# Mutating an antibody Fv against Fe2+ transport system protein A

Target, Fe2+ transport system protein A from Gammaproteobacteria: MSTFEHKPFPLALAQESERVKVHLLRGGKSLEMRLTSLGLNVGCELIVLHRKGADLVVIRADSRLALGAGMAQKIMVVREGAAASRH

Starting Fv, numbered sequentially along each chain: VH: QVQLVESGPGRVKPSQTLSLTCTVSGDFIEKRLVEWNWIRQPAGKELEWIGRILQPITSSYNPSLKSRVTISVDRSKNEFSLTLNSVTAADTAVYFCGRDEKYSFIAYWGQGTLVTVSS VL: AIQMTQSPSTLSASVGDRVTITCRASQDVSFLLAWYQQKPGKAPKLLIYDKDSLNSGVPTRFSGSGSGTEFTLTISSLQPDDFASYYCQQIAFGTTFGRGTKVEIK

Modelled complex:
Amino acid sequence: MSTFEHKPFPLALAQESERVKVHLLRGGKSLEMRLTSLGLNVGCELIVLHRKGADLVVIRADSRLALGAGMAQKIMVVREGAAASRH
Amino acid sequence: QVQLVESGPGRVKPSQTLSLTCTVSGDFIEKRLVEWNWIRQPAGKELEWIGRILQPITSSYNPSLKSRVTISVDRSKNEFSLTLNSVTAADTAVYFCGRDEKYSFIAYWGQGTLVTVSS
Amino acid sequence: AIQMTQSPSTLSASVGDRVTITCRASQDVSFLLAWYQQKPGKAPKLLIYDKDSLNSGVPTRFSGSGSGTEFTLTISSLQPDDFASYYCQQIAFGTTFGRGTKVEIK
Repeated sequence: MSTFEHKPFPLALAQESERVKVHLLRGGKSLEMRLTSLGLNVGCELIVLHRKGADLVVIRADSRLALGAGMAQKIMVVREGAAASRH
Repeated sequence: QVQLVESGPGRVKPSQTLSLTCTVSGDFIEKRLVEWNWIRQPAGKELEWIGRILQPITSSYNPSLKSRVTISVDRSKNEFSLTLNSVTAADTAVYFCGRDEKYSFIAYWGQGTLVTVSS
Repeated sequence: AIQMTQSPSTLSASVGDRVTITCRASQDVSFLLAWYQQKPGKAPKLLIYDKDSLNSGVPTRFSGSGSGTEFTLTISSLQPDDFASYYCQQIAFGTTFGRGTKVEIK
């Protein structure tokens, strides 16, 4: 659908203001269930807001989530044309 | 350099609709990743968040007010507005508009406008 | 809905005192908490964001600490300009302000 699909990468490496989509959750079933309970399902869209130390803040729909580096490394995402204007 | 100024009637009769406008200068209302907020404060009481709008797509409202409140944008005037239906004396407050910075906390506030609900 | 409990509601202090104000959230809000100062007739002013980051132009005598459900604003040496009301705010789950702490001259 998009002209060009980006390779998946860890959410921990995403840039501020970047819009990404969750592609894959790495880790055991317990971690996957925990991330799912936080609304981090495959296919969900996130916007990366900022970092505080090793923690990453994202916004998903109506909620802000602070994710530690360990969790952010285990959430594989793909870029969605985040910088482009969408009027 | 971003500035916000509230405007609207100082007085509204009970059961009528309160309408306020926030005029934005020093930035564009349709800027991505910025949330535009309304907050109110009754005299001598706590700050109460009313709601916010993320252009172009999403409103979020305080559940206690959600049935009566709408926040809207006028891009041509670089303004956003608050509509609060069916007001009572309990809606008497100073009303502030506010802007987040980088989806953080409210860094820019208007000076506030007093709205009194009375007969 | 998240409840924010702020204590004390009123605090009397003298210039030079160390002042501590506490904010407790009913749920874990991580570091997504801010502190505001408000003087009568004025809009709030953002002091601390993300629990302990000092906003631009705010004096270093202000500091924040805590995490999760318990947060503290400290004024290390109270100045005349610091007599005001102080509010915490969480943004993890919607937006909720604390009820405020009024810091008054003793």

All structures and binding outcomes here are computed predictions, not measurements.

## Trial 1: light-chain Ser30Asp/Phe31Gly

The starting Fv is the first parent. In CDR-L1, Ser30 grazes target Ala66, while Phe31 lies against target Lys52, Asp55, Val57 and Ala66. The predicted effect of Ser30Asp/Phe31Gly on binding is strongly unfavorable.

No reliable complex emerges, and the parent stays. Losing the ring probably empties a packing site, though the added charge may also contribute.

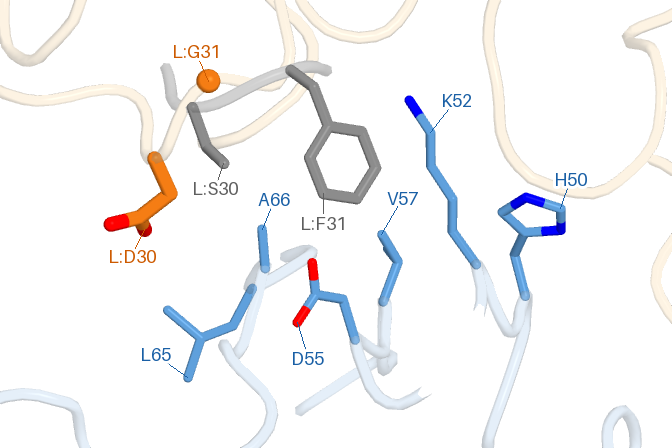
Light-chain Ser30Asp/Phe31Gly, with old side chains in gray, new ones in orange and target residues, including Lys52, Asp55, Val57 and Ala66, in blue. These views use one predicted model apiece and draw its polar contacts as dashes; the text counts only contacts that most of the models share.

## Trial 2: light-chain Ala92Val

Ala92 in CDR-L3 forms a backbone-to-backbone hydrogen bond with target Arg64. The Ala92Val change leaves predicted affinity about the same.

Valine keeps the bond, as is reasonable for an interaction that uses no side-chain atoms. The parent retains alanine.

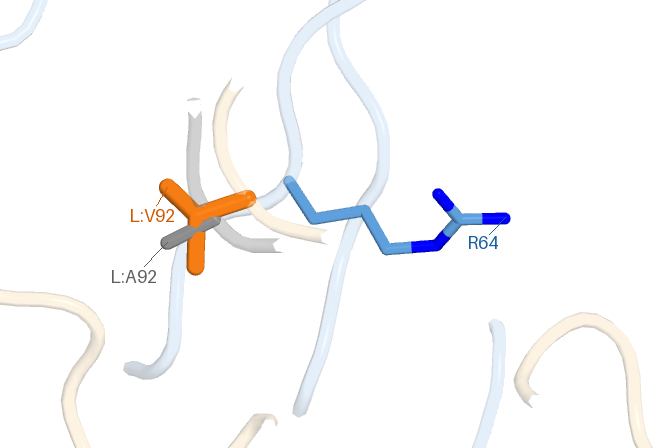
Light-chain Ala92Val beside target Arg64.

## Trial 3: light-chain Ser53Leu

Ser53 in CDR-L2 hydrogen-bonds to target Lys52. Engineered into the parent, Ser53Leu greatly loosens predicted binding.

The Fv can no longer be placed with confidence, and the mutation is dropped. Leucine likely puts nonpolar bulk where the lysine had a small hydrogen-bond acceptor.

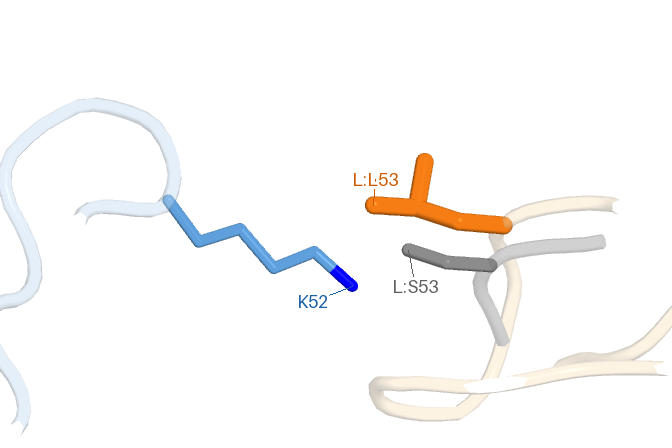
Light-chain Ser53Leu beside target Lys52.

## Trial 4: heavy-chain Thr58Lys/light-chain Ser53Phe

Thr58 in CDR-H2 brushes target Asp62, and light-chain Ser53 hydrogen-bonds to target Lys52. Following Thr58Lys/Ser53Phe, the Fv is expected to bind far less tightly.

Its binding geometry is unresolved, and neither mutation is kept. Like leucine, phenylalanine cannot replace the serine's hydrogen bond. That could account for the loss, but the new lysine's effect is not isolated.

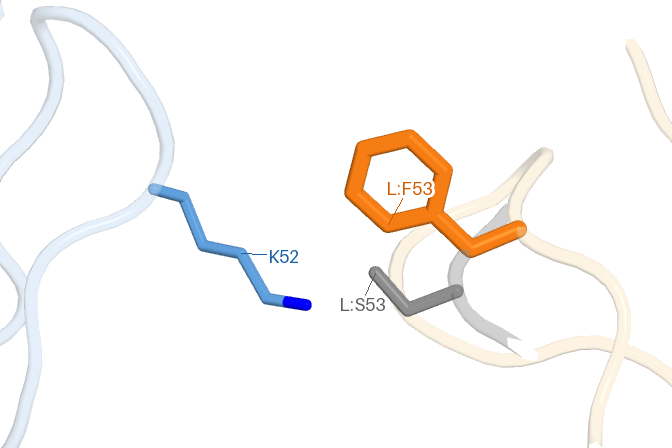
Light-chain Ser53Phe with target Lys52.

## Trial 5: light-chain Leu32Ile/Ser53Asn

Leu32 in CDR-L1 rests on target Val57 and Arg64, while light-chain Ser53 engages target Lys52. Introducing Leu32Ile/Ser53Asn sharply lowers computed affinity.

There is no dependable pose to inspect, and the parent stands. Isoleucine branches closer to the backbone than leucine, and asparagine positions its polar group differently from serine, so either seemingly mild change could spoil the fit.

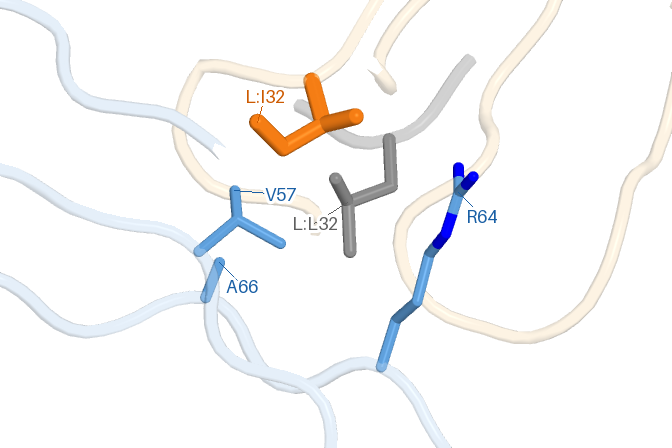
Light-chain Leu32Ile with target Val57, Arg64 and Ala66.

## Trial 6: light-chain Phe93Arg

Phe93 in CDR-L3 has no persistent contact with the target. For binding, Phe93Arg is predicted to be favorable.

Arg93 just reaches target Asp62. Attraction between their opposite charges may help, although so faint a contact does not fully explain the gain. This design becomes the parent.

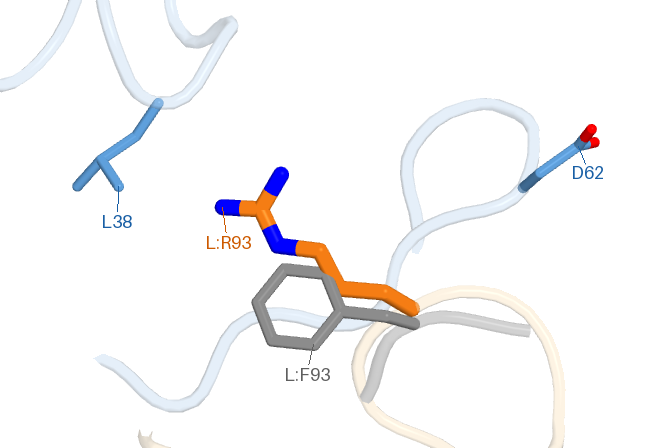
Light-chain Phe93Arg with target Leu38 and Asp62.

## Trial 7: heavy-chain Leu33Tyr/light-chain Ser53Glu

Leu33 in CDR-H1 sits against target Ser17 and Ile47, and light-chain Ser53 hydrogen-bonds to target Lys52. The Leu33Tyr/Ser53Glu change greatly decreases predicted affinity.

No convincing complex forms, and both mutations are discarded. Tyrosine may be too large for its site, or glutamate too long to meet the lysine well despite its complementary charge. The trial cannot separate these possibilities.

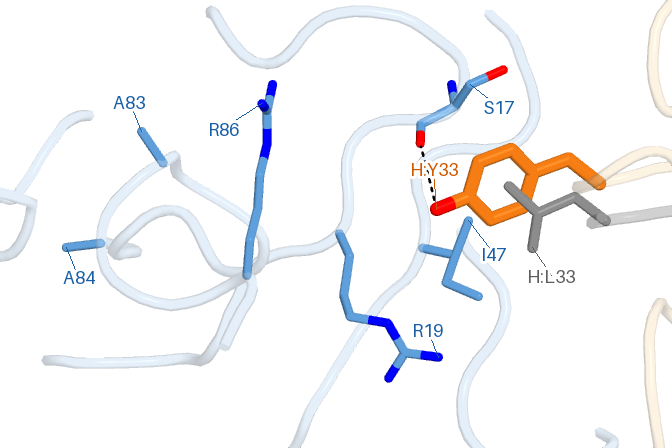
Heavy-chain Leu33Tyr with target residues including Ser17, Arg19 and Ile47.

## Trial 8: heavy-chain Thr58Leu

In the current parent, Thr58 of CDR-H2 makes no consistent target contact. Built into this design, Thr58Leu tightens modelled binding.

Leu58 settles against target Ile59, on a strand, and Ala61, in the adjoining loop. The longer, nonpolar side chain probably covers a hydrophobic patch that threonine leaves unused. It joins light-chain Arg93 in the new parent.

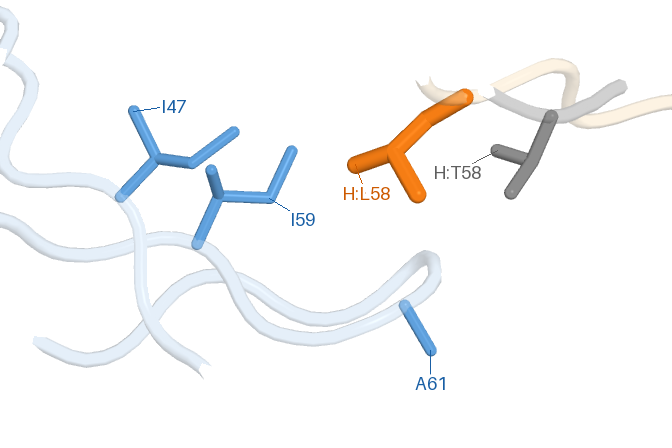
Heavy-chain Thr58Leu with target Ile47, Ile59 and Ala61.

## Trial 9: light-chain Asp50Trp

Asp50 in CDR-L2 hydrogen-bonds to target His50 and meets target Lys52 through packing and a backbone hydrogen bond. Following Asp50Trp, the Fv is predicted to bind much less tightly.

Trp50 lies along target His50, Arg51 and Lys52 without those hydrogen bonds. Light-chain Ser53 also loses its bond to target Lys52, and heavy-chain Leu54 comes away from target Ile59. The bulky ring seems to displace the Fv as well as removing polar interactions. Aspartate stays.

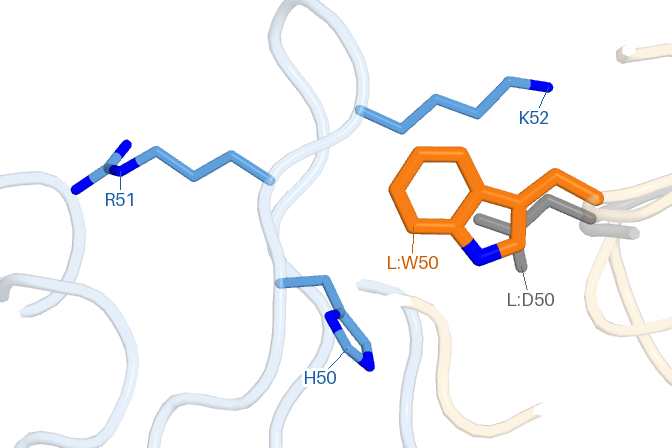
Light-chain Asp50Trp with target His50, Arg51 and Lys52.

## Trial 10: light-chain Ile91Leu

Ile91 in CDR-L3 presses against target Arg64 and makes a backbone hydrogen bond to it. Introducing Ile91Leu lowers predicted affinity.

Leu91 still contacts the arginine, with a hydrogen bond between their backbones, and heavy-chain Leu54 gains packing against target Ile47. These contacts do not explain the decline. The parent keeps isoleucine.

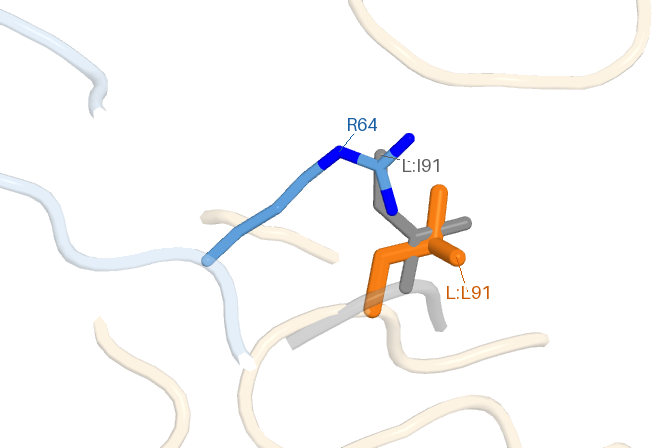
Light-chain Ile91Leu beside target Arg64.

## Trial 11: light-chain Asp50Glu

Asp50 hydrogen-bonds to target His50 and has both packing and a backbone hydrogen bond with target Lys52. The computed effect of Asp50Glu on binding is essentially neutral.

Glu50 keeps the histidine bond and leans on both target residues, but lacks the backbone bond. Added packing may offset that loss, suggesting room for either acid. The parent is unchanged.

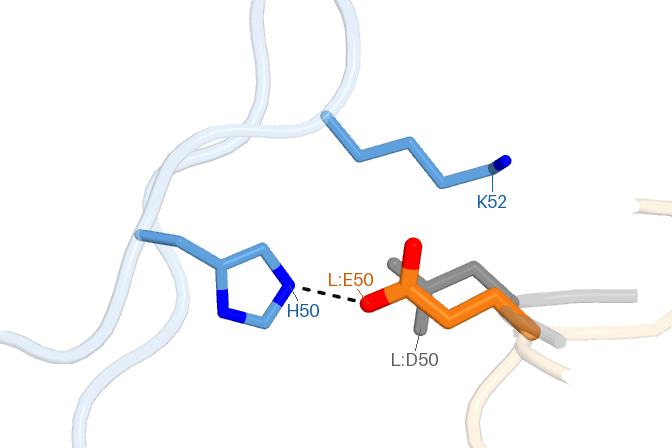
Light-chain Asp50Glu with target His50 and Lys52.

## Trial 12: light-chain Phe31Tyr

Phe31 in CDR-L1 covers the target strand residues Lys52, Asp55, Val57 and Ala66. The Phe31Tyr change steeply decreases modelled affinity.

The mutant finds no trustworthy pose and is set aside. Tyrosine adds only a hydroxyl, so the site may lack either the space or a suitable partner for a polar group at the ring's tip.

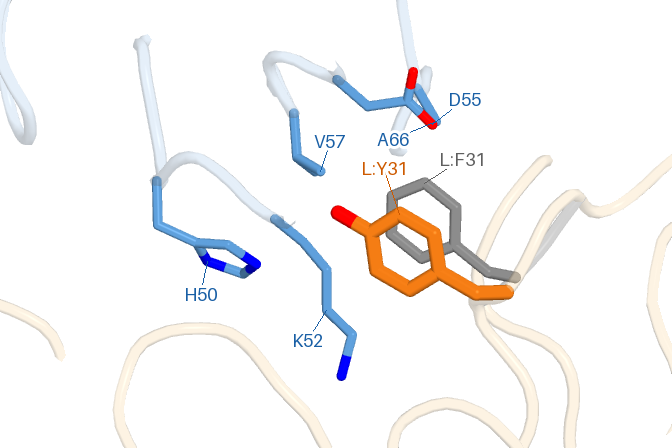
Light-chain Phe31Tyr with target His50, Lys52, Asp55, Val57 and Ala66.

## Trial 13: light-chain Phe31Glu

An acid now replaces the same ring, which spans target Lys52, Asp55, Val57 and Ala66. Placed in the parent, Phe31Glu severely weakens predicted binding.

The Fv's position becomes uncertain, and phenylalanine stays. Any attraction to the target lysine is probably outweighed by lost packing and by putting a negative charge near target Asp55 and its nonpolar neighbours.

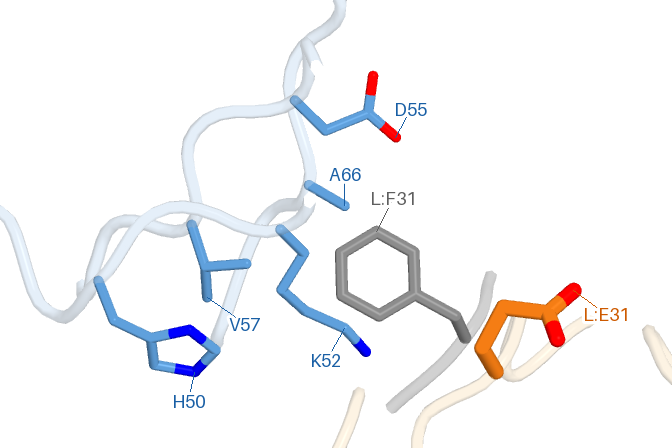
Light-chain Phe31Glu with target His50, Lys52, Asp55, Val57 and Ala66.

## Trial 14: light-chain Phe31Val

A smaller hydrophobic residue takes the place of Phe31 and its packing against target Lys52, Asp55, Val57 and Ala66. With Phe31Val, the Fv is expected to bind less tightly.

Val31 reaches only target Lys52, while light-chain Asp50 gains packing against target His50. The loss is milder than with tyrosine or glutamate, suggesting that valine has suitable chemistry but too little reach. It is not carried forward.

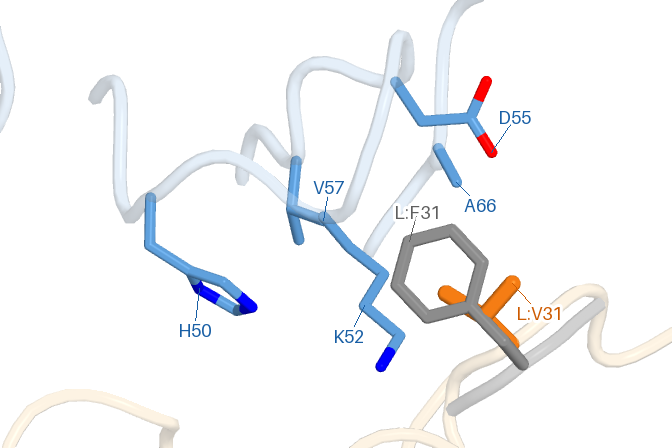
Light-chain Phe31Val with target His50, Lys52, Asp55, Val57 and Ala66.

## Trial 15: heavy-chain Ile57Arg/Lys102His

Ile57 in CDR-H2 skims target Arg19 and Ile47, and Lys102 in CDR-H3 forms a salt bridge with target Glu16. Introducing Ile57Arg/Lys102His greatly lowers predicted affinity.

Arg57 finds no stable partner, and His102 only grazes target His50. Heavy-chain Tyr103 gains a hydrogen bond to target Glu16 and packing against target Leu49, evidently too little to compensate. The lost salt bridge is a plausible cause, as is repulsion between the new arginine and target Arg19. Neither mutation is kept.

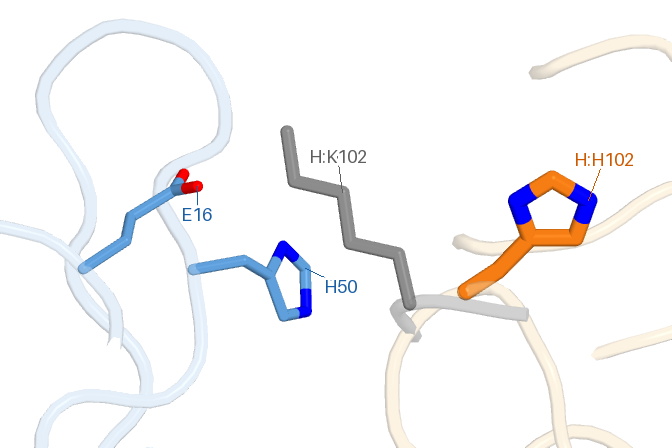
Heavy-chain Lys102His with target Glu16 and His50.

## Trial 16: heavy-chain Tyr103Gln

In this parent, Tyr103 of CDR-H3 rests against target His50. The binding prediction for Tyr103Gln is unfavorable.

Gln103 touches the same histidine, so the contacts alone give no explanation. A rigid aromatic ring may offer a better surface than a flexible amide side chain. Tyrosine is retained.

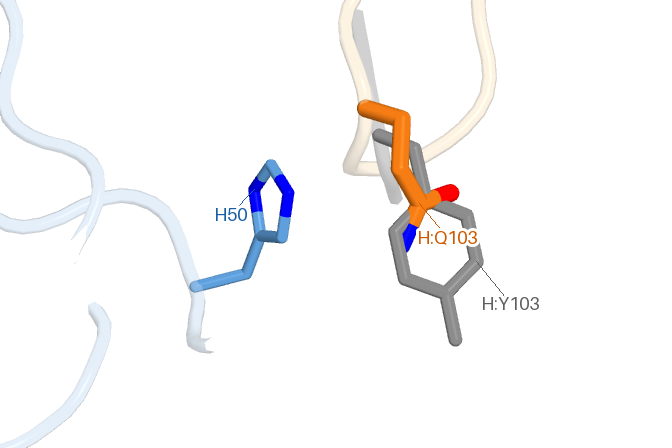
Heavy-chain Tyr103Gln beside target His50.

## Trial 17: heavy-chain Ile57Asp

Ile57 in CDR-H2 makes only glancing contact with target Arg19 and Ile47. The Ile57Asp change decreases computed affinity.

Asp57 holds no lasting contact, even with the oppositely charged arginine. Neither charge tried at this position engages the target, so light nonpolar contact may suit it better. The parent stands.

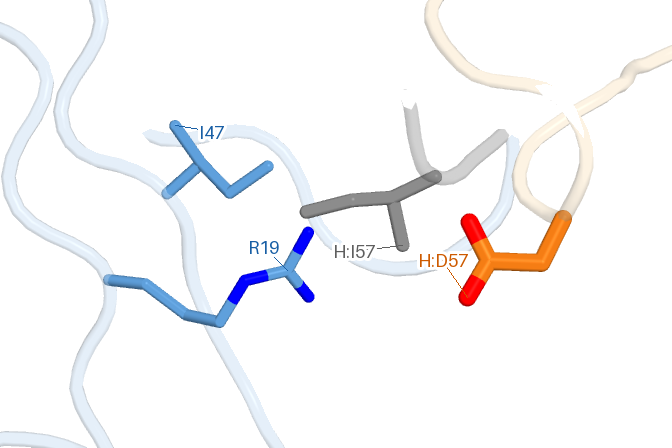
Heavy-chain Ile57Asp with target Arg19 and Ile47.

## Trial 18: heavy-chain Leu33Pro/light-chain Ser53Asp

Heavy-chain Leu33 lies against target Ser17 and Ile47, and light-chain Ser53 hydrogen-bonds to target Lys52. Engineered into the parent, Leu33Pro/Ser53Asp tightens predicted binding.

Pro33 keeps only the contact with target Ser17, while Asp53 forms a salt bridge with target Lys52. A short acid may place its charge well for that lysine, and proline may stiffen CDR-H1. Neither is tested alone, so the gain belongs to the pair, and both are carried forward.

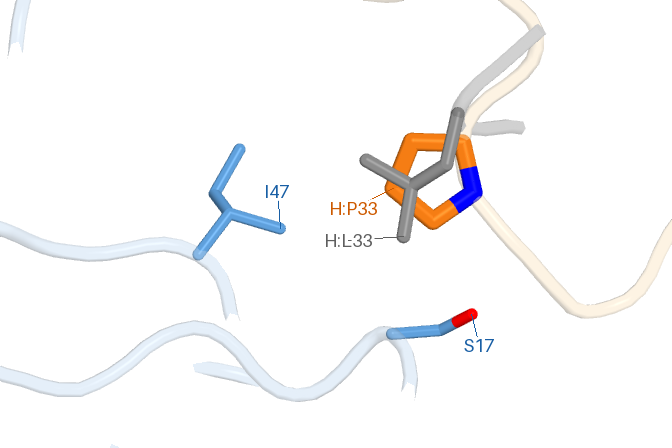
Heavy-chain Leu33Pro with target Ser17 and Ile47.

## Final design

The best design comes from trial 18 and carries heavy-chain Leu33Pro/Thr58Leu and light-chain Ser53Asp/Phe93Arg. It is predicted to bind far better than the starting Fv, with moderate confidence in the modelled interface.

Final sequence: VH: QVQLVESGPGRVKPSQTLSLTCTVSGDFIEKRPVEWNWIRQPAGKELEWIGRILQPILSSYNPSLKSRVTISVDRSKNEFSLTLNSVTAADTAVYFCGRDEKYSFIAYWGQGTLVTVSS VL: AIQMTQSPSTLSASVGDRVTITCRASQDVSFLLAWYQQKPGKAPKLLIYDKDDLNSGVPTRFSGSGSGTEFTLTISSLQPDDFASYYCQQIARGTTFGRGTKVEIK

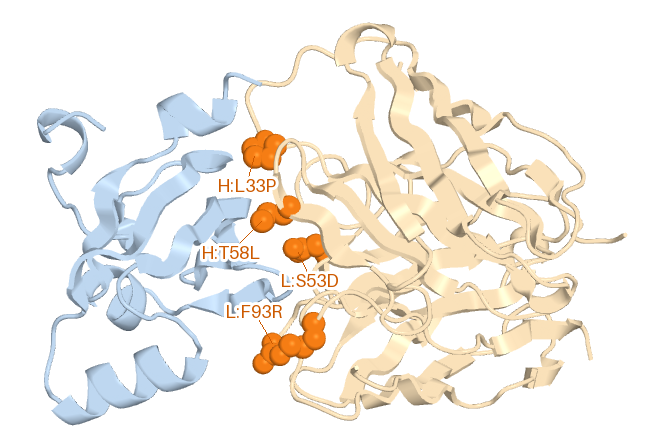
The final complex, with the target in pale blue, the Fv in pale orange and side chains that differ from the start as orange spheres.

## What this target wants from a binder

The predictions favor an acidic CDR-L2 facing target His50 and Lys52. Light-chain position 50 accepts aspartate or glutamate, while light-chain Asp52 and Asp53 form salt bridges with the lysine, though Asp53 is tested only alongside heavy-chain Pro33. Nearby, light-chain Phe31 covers the patch around target Val57 and Ala66 and outperforms every replacement tried.

Target Arg64 is another focus. Light-chain Leu32 and Ile91 pack against it, the backbones of light-chain Ile91 and Ala92 hydrogen-bond to it, and heavy-chain Glu35 and Ser104 supply a salt bridge and a hydrogen bond. Light-chain position 92 also tolerates valine.

On the heavy chain, the predictions favor keeping the positive Lys102 opposite target Glu16, the aromatic Tyr103 against target His50, and nonpolar side chains at positions 57 and 58. Heavy-chain Leu58 and light-chain Arg93 each improve predicted binding from a position that lacks steady contact in its parent, although neither is among the final model's main contacts.

The predictions argue against bulky hydrophobic residues at light-chain positions 50 and 53, smaller or more polar residues at light-chain position 31, and an acid at heavy-chain position 57. Even conservative swaps call for caution at packed sites, since light-chain Phe31Tyr and Ile91Leu both reduce predicted affinity.